Client: The target is a transcriptional regulator protein from Rhizobium, and the binder is an antibody Fv with a heavy-chain and a light-chain. How does the starting design sit?
Target sequence: MRRKKADVPTKALTPEDFFDLVHLPLKQELTSEDIRSIRRAVASSCKEFERLFQVPARTMEAYEQGRRKPDAATRALLIVIAKEPDAVKRALSPLPPWAL
Starting binder sequences: VH: EVQLLESGGGLEQPGGSLRLSCVVSGFTISKYIMNWVRQAPGKGLEWVAIILIKGGTTYHADSVKGRFTISRDDSKNTLFLQMNNLRAEDTAVYYCTTGLSEYYPHGLHFWGQGTLVTVSS VL: DIVMTQSPLSLPVSPGEPASISCRSTQSLVHDGSNFLDWYLQKPGQSPQLLIYLAFIRASGVPDRFSGSGSGTYFTLKISRVEAEDFGVYYCVQNISPRYTFGQGTKLEIK

The two are predicted to dock like this:
Amino acid sequence: MRRKKADVPTKALTPEDFFDLVHLPLKQELTSEDIRSIRRAVASSCKEFERLFQVPARTMEAYEQGRRKPDAATRALLIVIAKEPDAVKRALSPLPPWAL
Amino acid sequence: EVQLLESGGGLEQPGGSLRLSCVVSGFTISKYIMNWVRQAPGKGLEWVAIILIKGGTTYHADSVKGRFTISRDDSKNTLFLQMNNLRAEDTAVYYCTTGLSEYYPHGLHFWGQGTLVTVSS
Amino acid sequence: DIVMTQSPLSLPVSPGEPASISCRSTQSLVHDGSNFLDWYLQKPGQSPQLLIYLAFIRASGVPDRFSGSGSGTYFTLKISRVEAEDFGVYYCVQNISPRYTFGQGTKLEIK
């Protein structure tokens, strides 16, 4: 049974969360279904995904529908988001104006 | 495994002094903004002091300014609060907590268990 | 200093019901399009735990029944269905300044 990765590591997998997080880095290409599963694991909509991970919602929609394929850099980013969503959100979050 | 362990609390007279320590394990405090936050019995949370990463810049709440000093020793991974001229209103549980981190650049994600300071005659 | 005012200060609620807590600041918390406002929960006998940062982003381990919203000087924390583990005191805090200030707290308690 494969475990999804989300904003908050869940205590239990649900039927909708089944995809192979362990083997994502080994895949040469992500299918549109893989991309939809990644997005659903970390965000309820492509608009929310854009707010959190700064990938345009229109671009994610095209990936999920199979109209576009992500390039190698985007594929890598999607895998990192799937496995480490909190680290990506932290890395993309602005610092307050007085920090550093 | 991240741990923040406060110590140095206890009973003191008004006008006295205490030094609080917070020993940190699981990360290197030199890369983190560190805070002290206190909570008087039955009351809400009150920020006390912050020490920034670069240059050791510090800020203190007006209620403790001139009496309390936050500092750290990065070689010992330890945060300090020197508390002088204590007043009854300083009675509280004192928490060591981290502000910005590599994993959570915002918010006070890691909190110690707190150490109780009681100031009474 | 920036004053943070929470409402209500006490919120009786039955498990399964929604809850809403507001937080108002005396000064805008916006910098570069982001709102520097966090939410914390302190359960009885425990240290505080971070729930929401940057007004809307859930911290790791926080269930999606918690949501934050608002901008500028007015912010809201909502719990869509209160669970038994949600009871405790909720605090908002601004960190647009290094001189953090907490709201007074809202006690979420069993009705």

Consultant: Everything here, poses and outcomes alike, comes from computer prediction; nothing has been measured. Numbering is sequential along each chain. In the model, both chains close around target W98. Heavy-chain I33, I50 and L52 rest against it, as do light-chain P98 and Y100, while the backbones of light-chain N95 and I96 hydrogen-bond to it. Light-chain F36 covers target P94, L95 and P96. Further along, heavy-chain Y104 lies on target R90, light-chain F56 on R51, light-chain I57 on L52, and light-chain S60 hydrogen-bonds to D86.

Client: Does heavy-chain G55E + L100F with light-chain I96V weaken the interaction between the binder and the target? G55 has no lasting contact, L100 only grazes target P96, and I96 touches P97 besides its backbone bond to W98.

Consultant: No, the interaction is predicted to tighten, and all three mutations carry forward as the current lead. F100 now lies on target R90. V96 gives up P97 but keeps its backbone bond, and E55 still touches nothing steadily. Phenylalanine's larger surface may help, though the three mutations can't be separated.

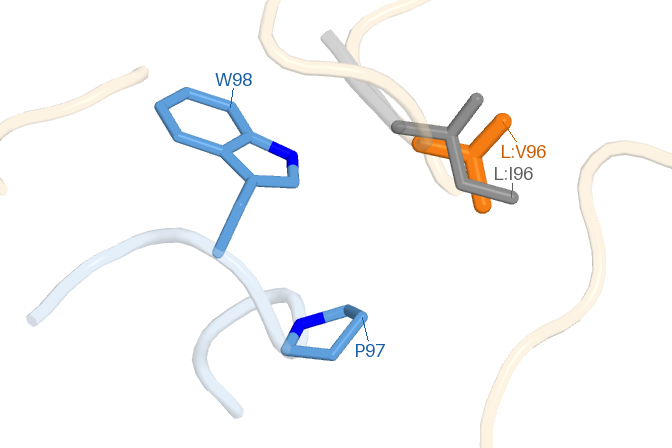
Light-chain I96V beside target P97 and W98, with the old side chain in gray, the new one in orange and the target in blue. Each close-up shows one of several predicted models, with close polar atoms joined by dashes; some don't hold up in repeat predictions, and the text doesn't count them.

Client: Thinking about heavy-chain P105T + light-chain R58W. Worth it? P105 brushes target L95, and R58 skims E48, D86 and K89.

Consultant: Probably not; binding is predicted to fall sharply. The model finds no reliable placement for either new residue. One plausible factor is that tryptophan removes a positive charge near acidic E48 and D86.

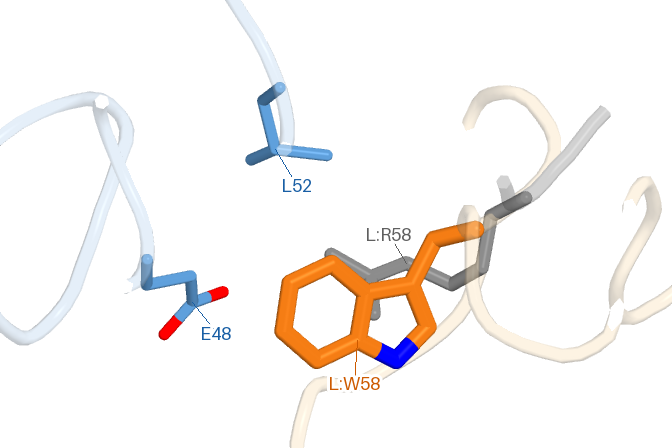
Light-chain R58W, with target E48 and L52.

Client: We're deciding which designs to keep. Should light-chain Y53T + P98V bind worse than the current lead? Y53, a framework residue, lightly touches target K89, R90 and S93; P98 sits on W98.

Consultant: Yes, worse is the prediction. T53 rests on target R90 and V98 stays on W98, but the binder shifts. Light-chain D32 and S34 gain P94, and I57 gains D86, while heavy-chain F100 loses R90, Y104 loses S93 and H106 loses L95. Those heavy-chain losses may outweigh the gains.

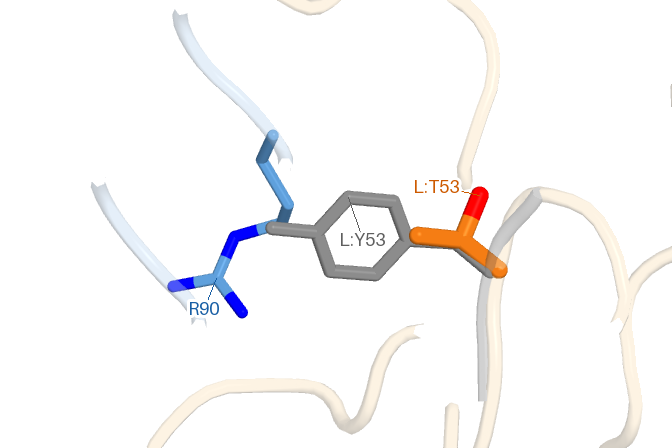
Light-chain Y53T near target R90, with the old binder laid onto the new pose.

Client: Does light-chain L54Y + N95F + S97F weaken the interaction? L54 covers target S93 and P94, N95 makes its backbone bond to W98, and S97 grazes W98.

Consultant: Yes, by a wide margin in the prediction. None of the three new residues gets a dependable position. Three bulky aromatics replacing smaller side chains may simply crowd the site.

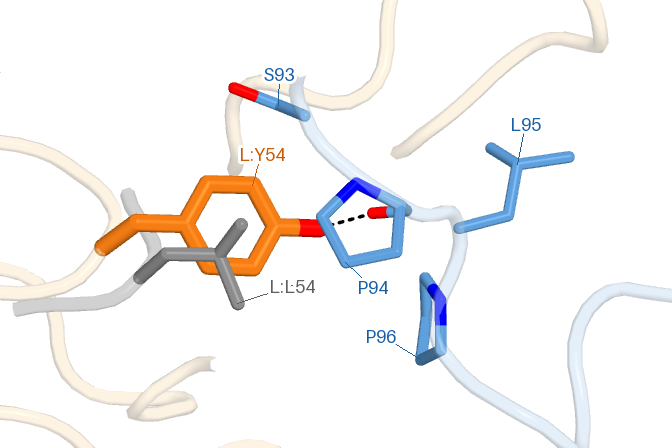
Light-chain L54Y, with target S93, P94, L95 and P96.

Client: Heavy-chain Y104F + light-chain L54N + S60R: worth it? In the current lead Y104 rests on target S93, L54 on S93 and P94, and S60 contacts and hydrogen-bonds to D86.

Consultant: Probably not; a large drop in binding is predicted. F104 has no lasting contact, N54 only skims S93 and P94, and R60 lands against target R90. The pose moves too: heavy-chain F100 trades R90 for P96 and W98, and H106 loses L95 and P96. Two like charges side by side, R60 and R90, probably repel.

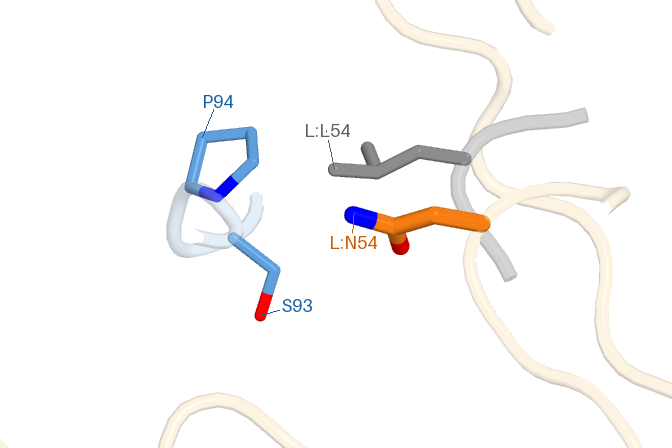
Light-chain L54N, with target S93 and P94.

Client: Should heavy-chain Y104S + light-chain S60R bind worse than the current lead? The old contacts are the same: Y104 on target S93, S60 on D86.

Consultant: Yes, worse is expected, though not by as much as the previous variant. S104 merely brushes target L95, and R60 again sits near R90. After a shift, heavy-chain F100 gains L95, P96 and W98 but leaves R90, while I33 loses W98 and H106 loses L95. The same charge clash is a likely contributor.

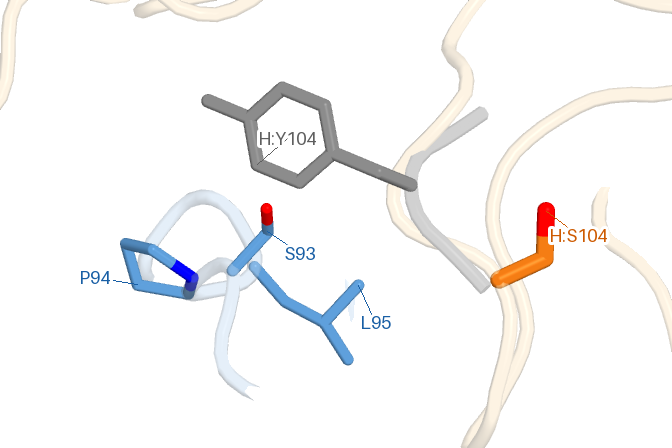
Heavy-chain Y104S, with target S93, P94 and L95.

Client: Does heavy-chain Y104L + light-chain V96W weaken the interaction? Y104 rests on target S93, and V96 bonds to W98 through its backbone.

Consultant: Yes, it is predicted to weaken. L104 just skims target R90, whereas W96 keeps the backbone bond. Heavy-chain F100 swaps R90 for L95, and light-chain S60 loses its packing against D86. Leucine lacks tyrosine's ring and hydroxyl, which may matter here.

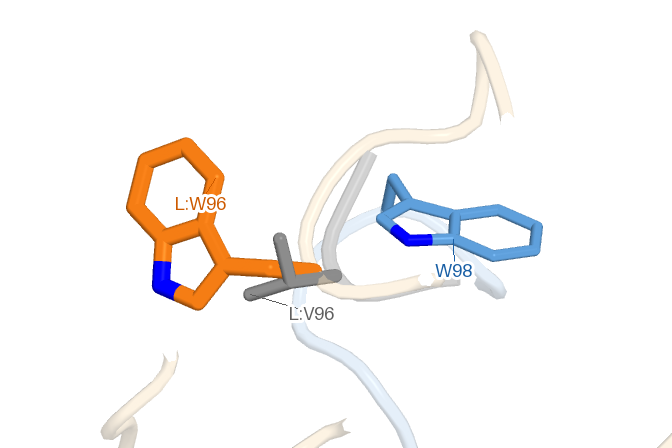
Light-chain V96W beside target W98.

Client: Thinking about light-chain Y53D + I57L. Worth it? Y53 lightly touches target K89, R90 and S93; I57 covers L52 and K89.

Consultant: Probably not; binding is predicted to fall steeply. The model cannot place either new residue with confidence. The contacts don't explain why: an acid near K89 and R90 looks reasonable on charge alone, and leucine is close to isoleucine in size.

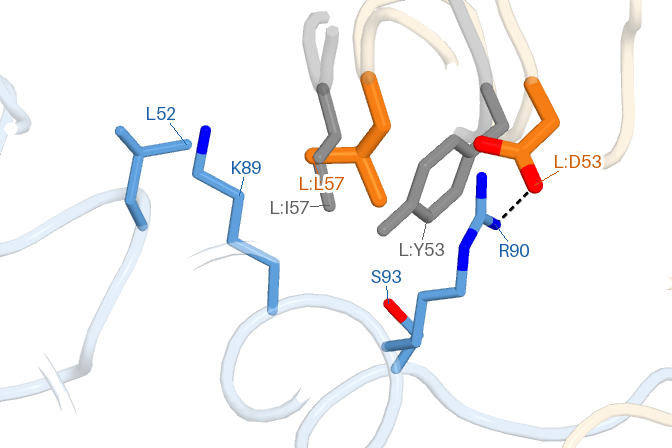
Light-chain I57L and Y53D, with target L52, K89, R90 and S93.

Client: Should heavy-chain H106E + light-chain S34Y bind worse than the current lead? H106 contacts target L95, P96 and W98; S34 only grazes P94.

Consultant: No, it should bind much better, by prediction. Both mutations carry forward, making this the new current lead. E106 lies against target R90, and Y34 settles firmly on P94. Heavy-chain F100 leaves R90 for P96 and W98, and P105 gains R90; Y104 loses S93, and light-chain F36 loses P94. Opposite charges at E106 and R90 probably help, but neither mutation is isolated.

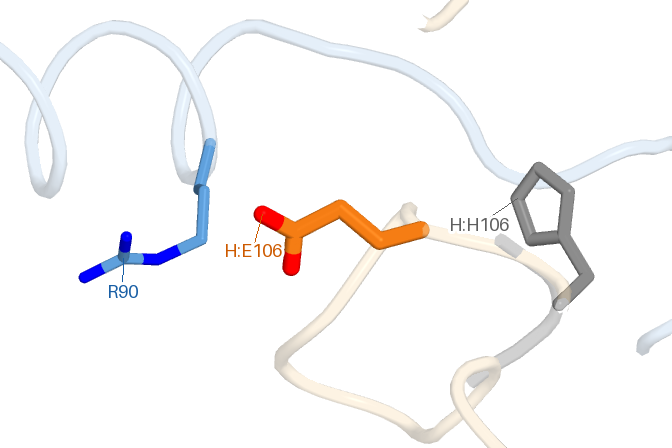
Heavy-chain H106E near target R90, with the old binder laid onto the new pose.

Client: Does heavy-chain S101I + Y104E with light-chain N95L weaken the interaction? S101 skims target L95, Y104 now rests on R90, and N95 has its backbone bond to W98.

Consultant: Yes, weaker binding is predicted. E104 does form a salt bridge with target R90, but heavy-chain E106 loses its contact there. I101 touches nothing steadily, the light-chain backbone bond survives, and heavy-chain F100 gains A99. Two acids may be competing for one arginine.

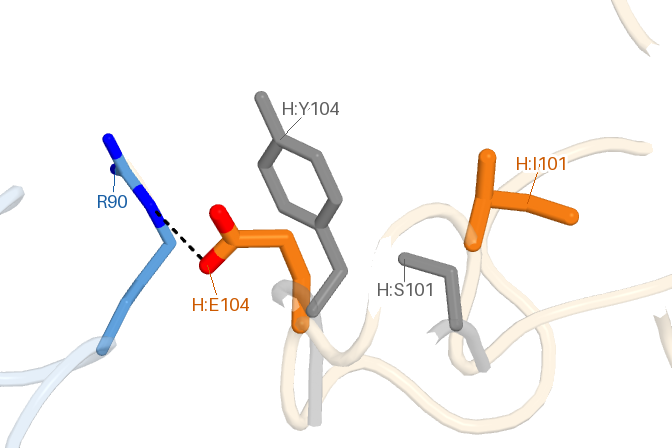
Heavy-chain Y104E and S101I, with target R90.

Client: Heavy-chain F100I + light-chain F56Y + Y100D: worth it? Heavy-chain F100 covers target L95, P96 and W98, light-chain F56 covers R51 and L52, and light-chain Y100 sits on W98.

Consultant: Probably not; a large loss is predicted, with no trustworthy placement for any of the three. Two aromatic side chains next to W98 disappear, one replaced by a charged residue, which plausibly suits a greasy surface poorly.

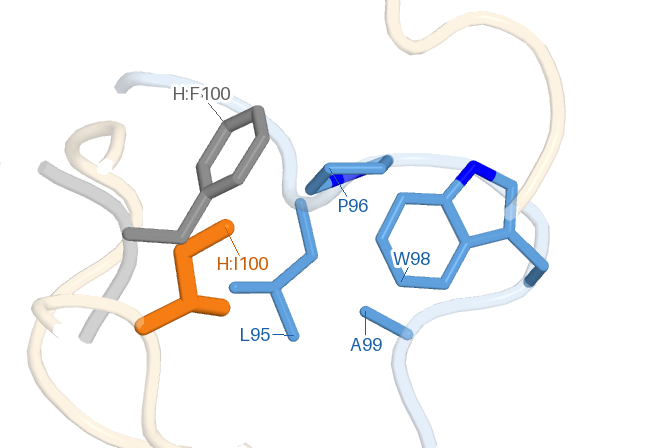
Heavy-chain F100I, with target L95, P96, W98 and A99.

Client: Should heavy-chain K54M + light-chain F36W bind worse than the current lead? K54 grazes target L100, and F36 lies on L95 and P96.

Consultant: Yes, worse by prediction. Yet M54 still grazes L100, and W36 keeps L95 and P96 while adding P94. The contacts look no poorer, so they don't account for the result.

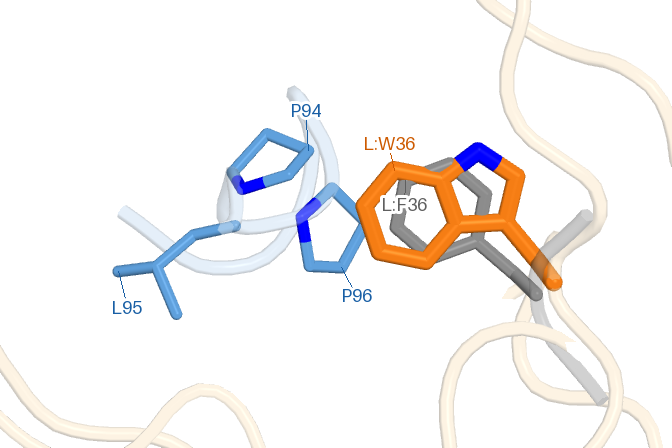
Light-chain F36W, with target P94, L95 and P96.

Client: Does heavy-chain K54F + light-chain N95I weaken the interaction? K54 brushes target L100; N95 has its backbone bond to W98.

Consultant: Yes, it is predicted to weaken greatly. F54 still brushes L100 and I95 keeps the backbone bond, but heavy-chain E106 loses target R90. Losing that pairing of opposite charges may be part of the cause.

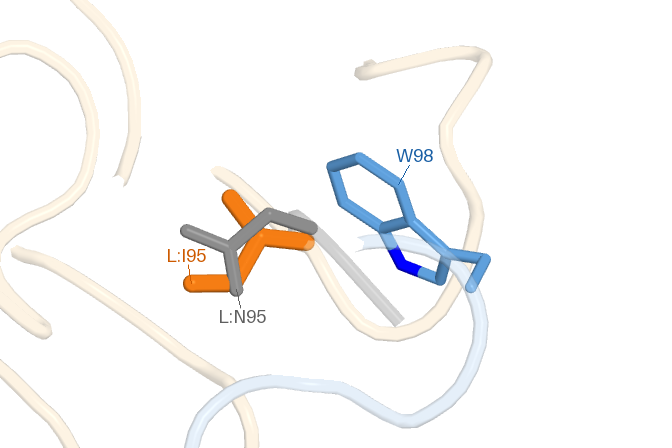
Light-chain N95I beside target W98.

Client: Thinking about heavy-chain P105E + light-chain Y53Q. Worth it? P105 rests on target R90 and S93, while Y53 lightly touches K89, R90 and S93.

Consultant: Probably not; binding is predicted to fall far. E105 only skims target L95, and Q53 only skims R90. Light-chain R58 gains a salt bridge with D86 and I57 gains R90, but I57 loses L52, S60 loses its hydrogen bond to D86, and heavy-chain Y104 loses R90. The added acid doesn't reach R90, so its charge probably goes unused.

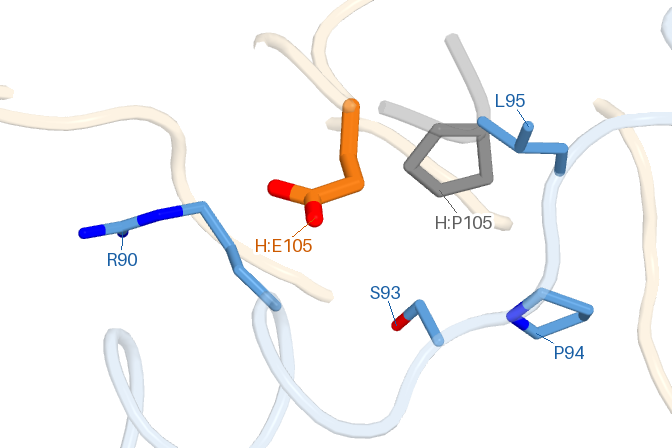
Heavy-chain P105E, with target R90, S93, P94 and L95.

Client: Should heavy-chain F100L + light-chain Y53T + R58K bind worse than the current lead? F100 covers target L95, P96 and W98, Y53 lightly touches K89, R90 and S93, and R58 grazes E48 and K89.

Consultant: Yes, much worse is expected. L100 keeps only target P96, and T53 has no steady contact. K58 forms a salt bridge with D86 and a backbone hydrogen bond to R90, and heavy-chain E106 now salt-bridges R90. Against that, heavy-chain Y104 and P105 lose R90, and light-chain L54 loses P94. The smaller, non-aromatic L100 may cost more than the new charge pairs return.

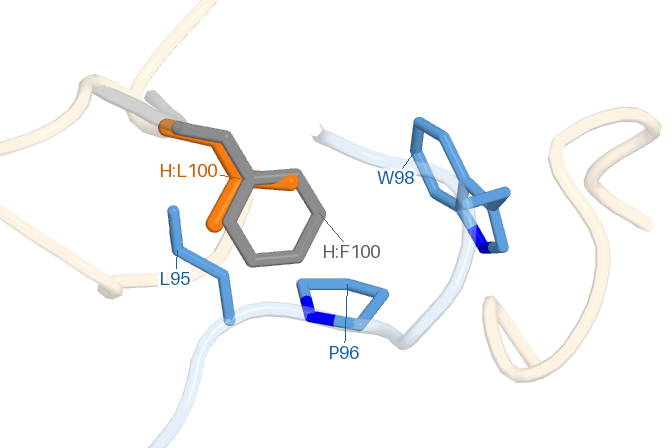
Heavy-chain F100L near target L95, P96 and W98, with the old binder laid onto the new pose.

Client: Does heavy-chain E102L + light-chain R58I weaken the interaction? E102 grazes target L95; R58 grazes E48 and K89.

Consultant: Yes, weaker binding is predicted. L102 has no lasting contact, and I58 only skims K89. Losing a positive charge near acidic E48 may contribute.

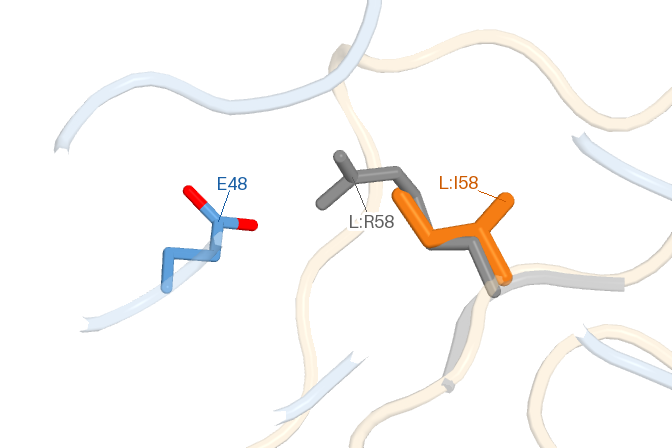
Light-chain R58I, with target E48.

Client: Which design stands as the overall best?

Consultant: The one carrying heavy-chain G55E + L100F + H106E and light-chain S34Y + I96V. It is predicted to bind far better than the starting design, with a confidently modelled interface.
Best design sequences: VH: EVQLLESGGGLEQPGGSLRLSCVVSGFTISKYIMNWVRQAPGKGLEWVAIILIKEGTTYHADSVKGRFTISRDDSKNTLFLQMNNLRAEDTAVYYCTTGFSEYYPEGLHFWGQGTLVTVSS VL: DIVMTQSPLSLPVSPGEPASISCRSTQSLVHDGYNFLDWYLQKPGQSPQLLIYLAFIRASGVPDRFSGSGSGTYFTLKISRVEAEDFGVYYCVQNVSPRYTFGQGTKLEIK

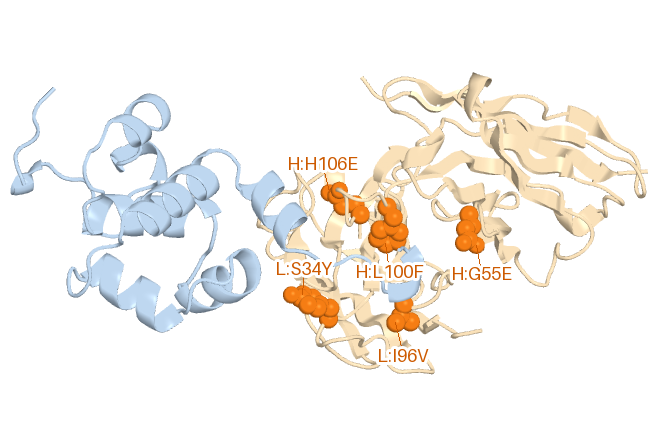
The whole final complex, with the target in pale blue, the binder in pale orange and the side chains that differ from the start as orange spheres.

Client: So what does this target want from a binder?

Consultant: The predictions favor a greasy, partly aromatic pocket around target W98: heavy-chain I33, I50, L52 and F100, with light-chain P98 and Y100. At heavy-chain 100, phenylalanine is favored; variants with leucine or isoleucine there fare far worse. Light-chain Y34, F36 and L54 cover the neighboring proline-rich stretch.

Around target R90, they favor one well-placed acid, heavy-chain E106, beside Y104 and P105. Every variant replacing Y104 (with F, S, L or E) or P105 (with T or E) ranks lower. Near target D86, keep light-chain S60 small and polar, and avoid arginine, which ends up beside R90. Light-chain R58 also looks worth keeping, since W, K and I all appear in weaker variants, as do F, L and I at light-chain N95.

These lessons keep some doubt, because every variant combines mutations and no single change is isolated. Nor is a longer contact list a guarantee: light-chain F36W adds a contact in a variant predicted to bind worse.